The starting design was a three-helix minibinder of 66 residues, modelled against a phage integrase from Actinobacillus minor, possibly a single domain of that protein.

Target sequence: MKIKNAKPKAKDYSLFDGYNLHLLIKPNNSKLWKFIYQSPETGKRIKLSLGKYPFKTLTEAREEARNYYKLLSDGICPKTHLE

Starting binder sequence: NEEEEEEEHMSGLDKIMDKLFWIIDNIAFRIIKALRKSGGSKEQVQQVYMIAMQMKSLVHKIFFQQ

Computed backbone of the complex, before any changes:
């Protein structure tokens, strides 16, 4: 994942780092971590906000995504588990 | 004729990539649901998640490198 080389575009776009981790890059150069998955309970698409780059680093975002991915592999919805 | 499904604030390529990710996730979801109902192992479910992740990584590489 080449975050430092990711330039803003006229519209939103995302980089994908595996483990359902996305970095949303906005036209104003804001970079927002997202964990995007399909709920094992409902089948609906859920997008969790994990924080902003670079305040939340790539290493920190990866750790969170791996933890949520583990929950998914166990049949547990991350959003429901947190609430 | 044709349908206009693209959202104004997403690029055209990003919209296509997002739709492909959703298709991949839907297929994986159905496979995992079937595995769990038929007594599939935790390892089999994890393998489906890994394959889906690899497919999404490939799709992103193809579309983002433009």

Every structure and outcome described here was computed rather than measured, with binding judged from predictions of the complex.

The binder's first helix made hydrogen bonds near target K11 and D12. In its second helix, F21 lay against target F16 and H22, F29 covered target Q38, P40 and G43, and D18 formed a salt bridge with target R45. In the third, Y49 rested on target Y69, L72 and S73, while K56 and H60 met target F16. Each set of substitutions was made in the best design so far, called the working design.

The first design combined M50E and M53Q, and was expected to bind far more strongly than the start. Both positions lay in the binder's third helix. M50 had only grazed target Y69, whereas E50 hydrogen-bonded to target Y19. Q53 kept the methionine's contacts with target G18 and Y19, reached Y69 and added a hydrogen bond to the Y19 backbone. Polar groups probably suited this patch better than methionine, although the credit could not be divided. Binder H60 lost its hydrogen bond to the target F16 backbone. This became the working design.

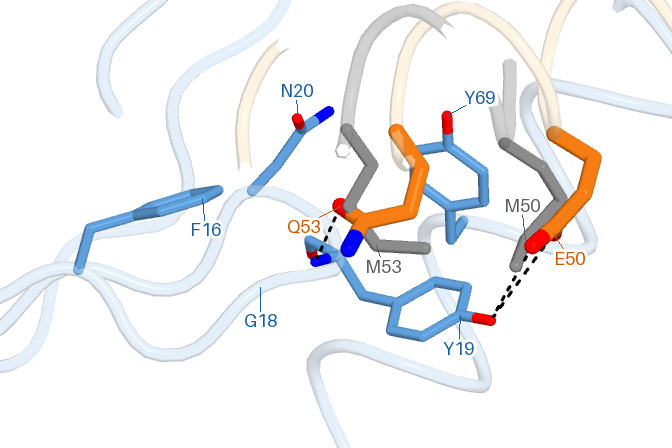
M50E and M53Q near target G18, Y19 and Y69, with old side chains in gray, new ones in orange and target residues in blue. Only one of the repeated predictions is pictured each time, with dashes for its possible hydrogen bonds; the description keeps to bonds found in a majority of the models.

The R36L variant was predicted to bind about as tightly as the working design. The arginine, in the second helix, had only brushed target G75, and leucine found no lasting partner, so the position appeared to contribute little. R36 was retained.

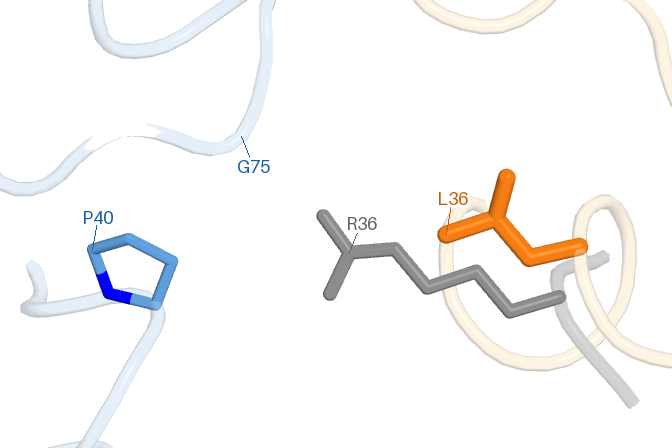
R36L with target P40 and G75.

With E2W and E4Q, predicted binding fell sharply. Neither first-helix position touched the target consistently, before or after, and binder H60 even regained its bond to the target F16 backbone. The contacts did not explain the loss, and both glutamates stayed.

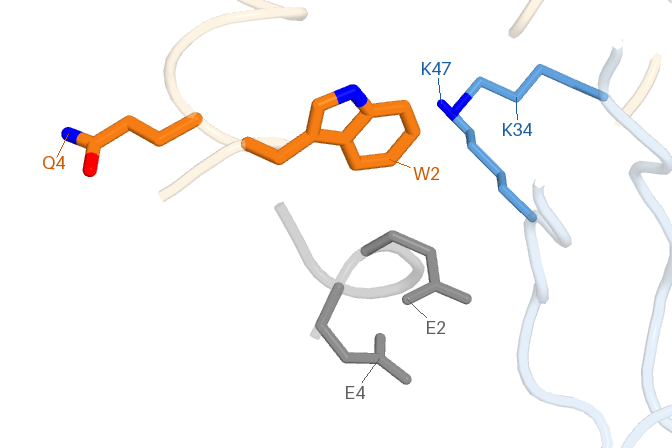
E2W and E4Q with target K34 and K47, the old binder laid onto the new pose.

Against the working design, H60N ranked higher for predicted binding. Asparagine, like histidine, lay against target F16 from the third helix. Elsewhere, binder W22 gained contact with target Q38, while the salt bridges from binder D25 to target R45 and from binder K42 to target D74 disappeared. The smaller side chain may have let the helices settle differently, but the contacts offered no clear cause. H60N was carried forward.

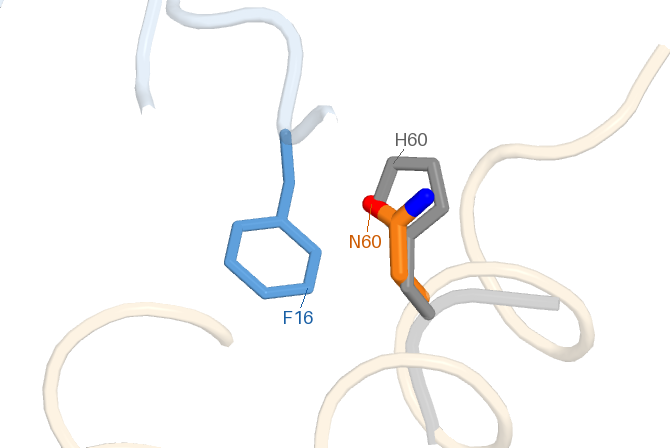
H60N beside target F16.

For D25H with E50Y, binding was expected to be much weaker. The binder could no longer be placed reliably on the target. In the working design, D25 of the second helix had lightly touched target Q38, and E50 had hydrogen-bonded to target Y19. Exchanging two acids for rings may have disturbed both sites, but neither substitution could be blamed individually. The pair was discarded.

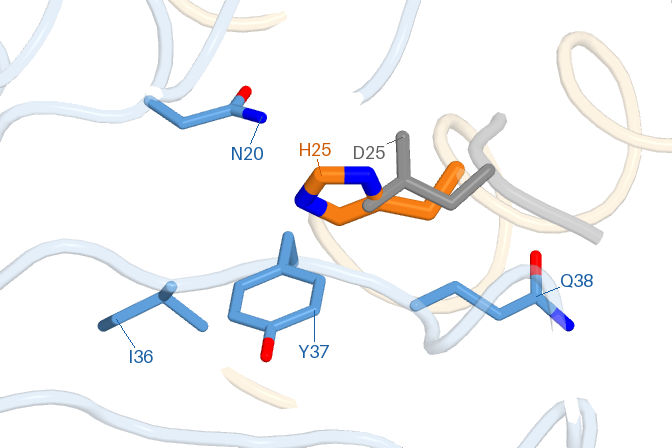
D25H with target N20, I36, Y37 and Q38.

The design carrying S57T and F64L was modelled as binding about as well as the working design. In the third helix, threonine skimmed target F16 and G18 just as serine had, and position 64 had no persistent contact with either side chain. A backbone hydrogen bond between binder S11 and target D12 was lost without evident cost. Neither substitution was kept.

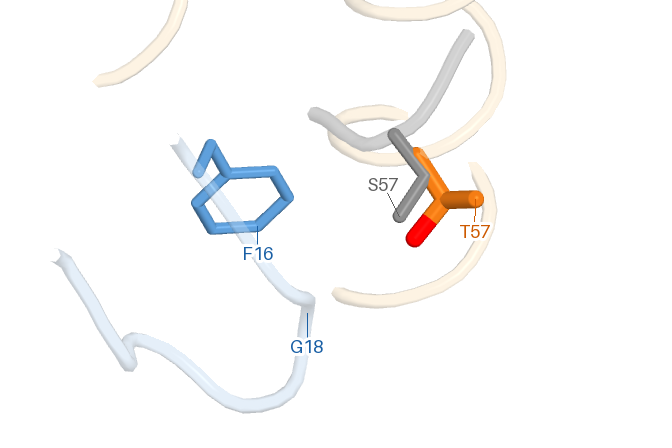
S57T near target F16 and G18.

N26D together with E50Q lowered predicted binding. Binder N26, in the second helix, had hydrogen-bonded to target Q38, but aspartate, which lacks the amide donor, barely reached it. Q50 likewise gave up the hydrogen bond to target Y19 and only grazed Y19 and Y69. Either loss could have accounted for the decline, and the working design stood.

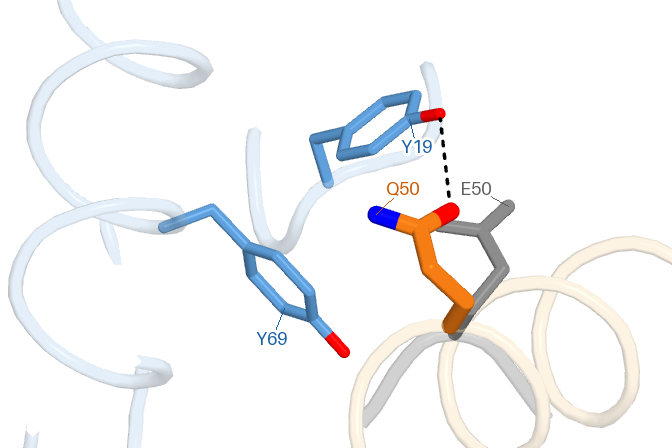
E50Q near target Y19 and Y69.

The combination of F21D, D25Y and E50F ranked far lower in the predictions. No dependable binding arrangement emerged, so the new contacts could not be read. The substitutions put a charge where binder F21 had met the rings of target F16 and H22, and removed the acids near target Q38 and Y19. Any of these might have been responsible, and none was adopted.

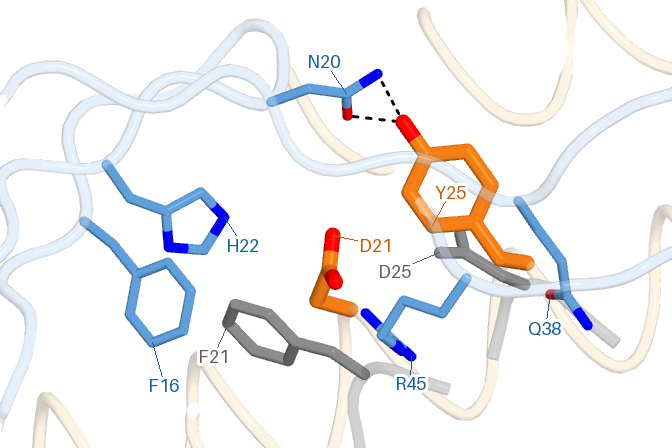
F21D and D25Y with target F16, N20, H22, Q38 and R45.

For F21I alone, expected binding was on par with the working design. Isoleucine kept contact with target F16 but not H22. Binder D14 gained a salt bridge to target K9, M17 reached target F16, and N60 bonded to its backbone, while hydrogen bonds to the backbone of target D12 and S14 were lost. A nonaromatic hydrophobic side chain thus seemed sufficient, perhaps helped by these adjustments. F21 remained.

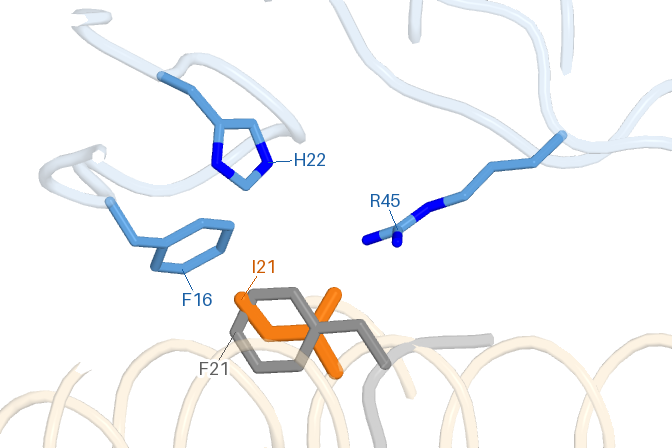
F21I with target F16, H22 and R45.

The E50R variant was predicted to bind less tightly. Arginine lost the hydrogen bond to target Y19 and made only glancing contact with Y69, and the bonds from binder S11 to target D12 and from binder D14 to target S14 also lapsed. This single substitution gave the clearest support for keeping E50, whose carboxylate probably made a good acceptor for the tyrosine hydroxyl.

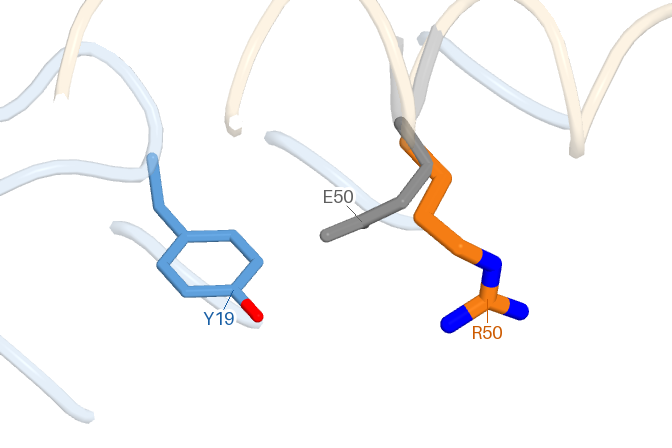
E50R beside target Y19.

With H9R, D25N and N60S, predicted binding dropped steeply. The position of the binder became uncertain. Previously, binder H9 had paired backbone to backbone with target D12, D25 had lain near target Q38, and N60 had touched target F16. Every design that replaced D25 failed to settle, which suggested that this acid mattered, although it was never changed alone. These substitutions were set aside.

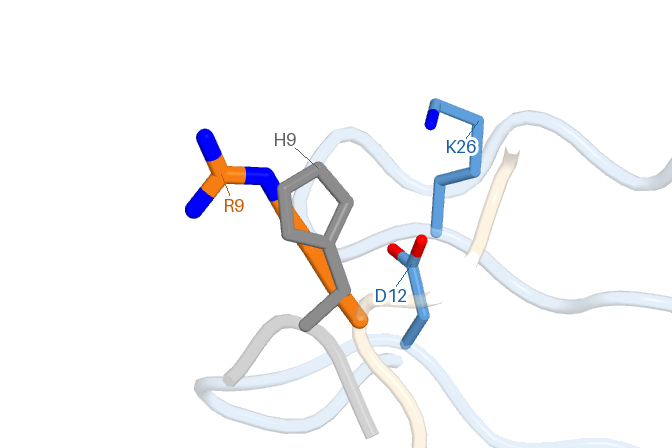
H9R with target D12 and K26.

The design with D14T, W22R and I32V, all in the second helix, ranked above the working design for predicted binding. T14 preserved the contact with target Y13 and the hydrogen bond to the target S14 backbone, and V32, like isoleucine, had no regular partner. R22 still lay against target R45 but left Q38, and brought positive charge near target R45 and K47, which would ordinarily be unfavorable. Elsewhere, binder M10 settled against target D12 and L24 and the salt bridge from binder K42 to target D74 returned, while binder N26 and Q46 lost hydrogen bonds to target Q38 and D74, respectively. The gain may have come from such indirect shifts and could not be assigned to one substitution. All three entered the working design.

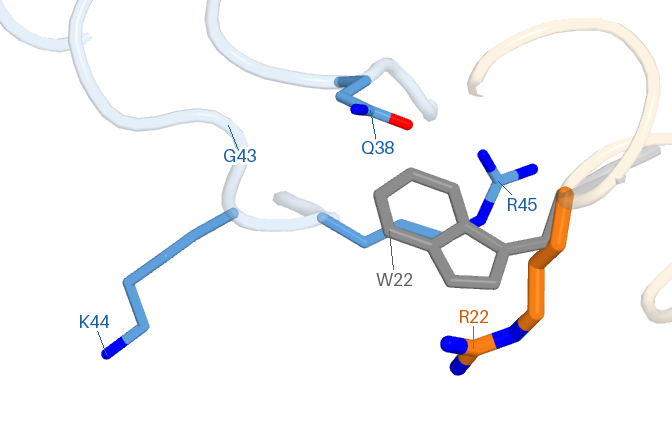
W22R with target Q38, G43, K44 and R45.

For D18N, N26S and K42E, binding was expected to stay about level. This was despite the loss of the salt bridges from binder D18 to target R45 and from binder K42 to target D74, where E42 now faced a like charge. Position 26 remained only marginally in touch with target Q38, and binder M10 lost its contacts. The salt bridges were apparently dispensable here, but the substitutions were not retained.

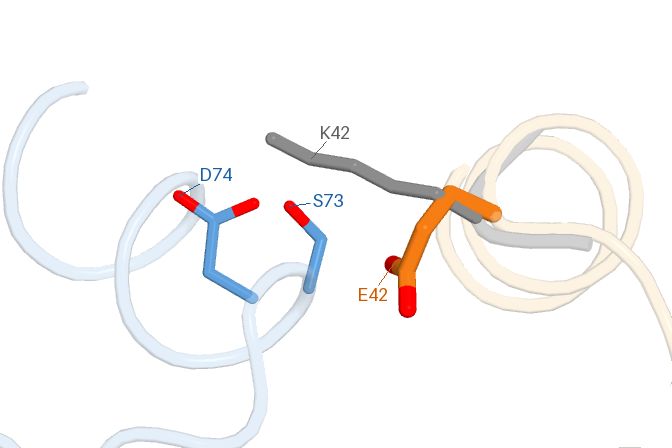
K42E near target S73 and D74.

The variant bearing H9M, F21M and R22E was predicted to bind more weakly. M21 touched target F16 but not H22, as isoleucine had done without penalty. E22 removed the like-charge pairing yet formed no salt bridge with target R45. M9 lost the backbone bond to target D12, and neighboring binder M10 and S11 also let go. Loosening of this segment was a plausible but unproven cause, and the working design was unchanged.

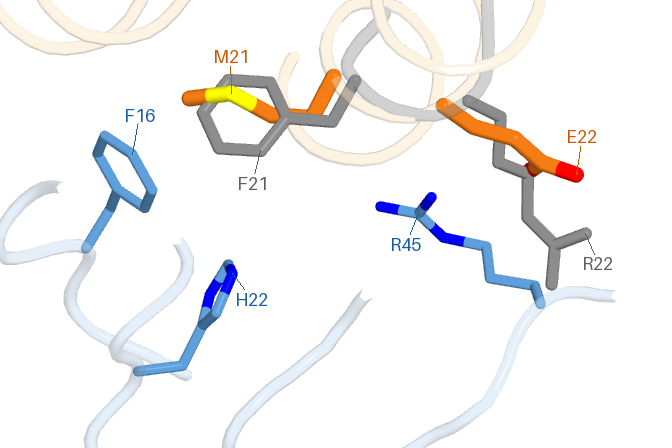
F21M and R22E with target F16, H22 and R45.

With E3D and F29Y, predicted binding held roughly steady. Binder position 3 remained without a consistent partner, and tyrosine covered target Q38, P40 and G43 as phenylalanine had, its hydroxyl adding no hydrogen bond. Binder M10 lost contact with target L24. The pair was not carried forward.

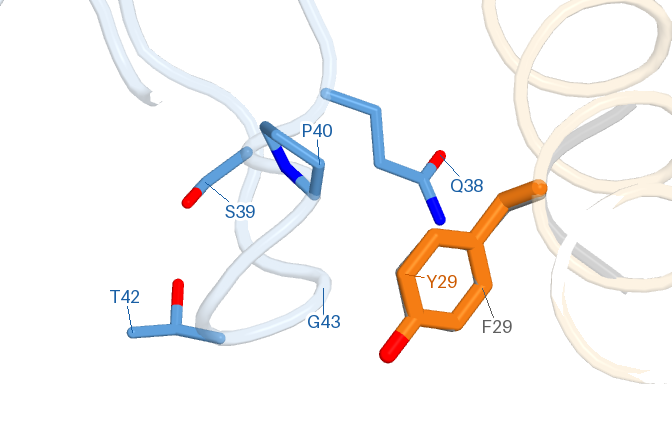
F29Y with target Q38, P40 and G43.

E3D alone ranked about equally with the working design for predicted binding. Shortening this first-helix acid preserved its charge and created no contact, so E3 was left in place.

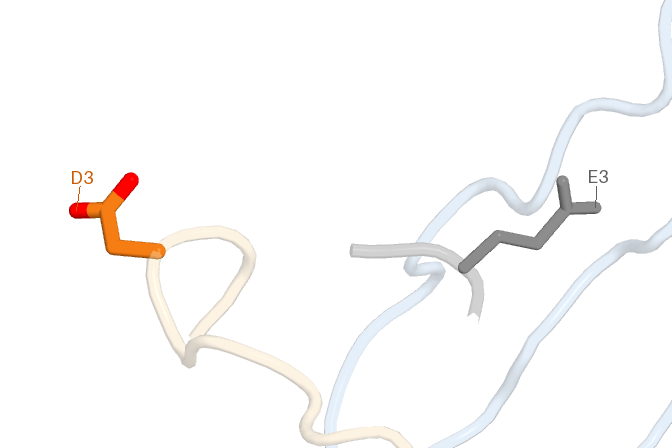
E3D, with the old binder laid onto the new pose and no target residue close enough to be drawn.

The best design overall therefore carried D14T, W22R, I32V, M50E, M53Q and H60N. It was predicted to bind far better than the start, and its interface was modelled with confidence.

Final binder sequence: NEEEEEEEHMSGLTKIMDKLFRIIDNIAFRIVKALRKSGGSKEQVQQVYEIAQQMKSLVNKIFFQQ

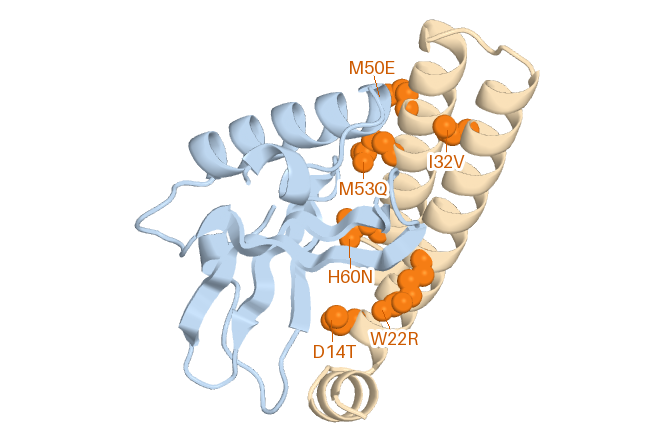
The whole final complex, with the target in pale blue, the binder in pale orange and side chains that differ from the start as orange spheres.

Taken together, the predictions favored polar partners for target Y19, with binder E50 bonding to the tyrosine and Q53 to its backbone. They preferred asparagine to histidine at binder position 60, beside target F16. Nonpolar contact came from phenylalanine or isoleucine at binder position 21 against target F16, and from phenylalanine or tyrosine at 29 over target Q38, P40 and G43. Binder Y49 and K56 also carried the interface, although neither was varied, and H9 to T14 lay along target D12 to S14. Binder D25, which formed a salt bridge with target R45 in the final design, appeared worth preserving, whereas the salt bridges of D18 and K42 mattered less. The predictions argued against arginine at position 50 and, less directly, against other replacements of E50 or D25, a charge at 21, and changing E2 and E4 together, even though those two glutamates made no steady contact with the target.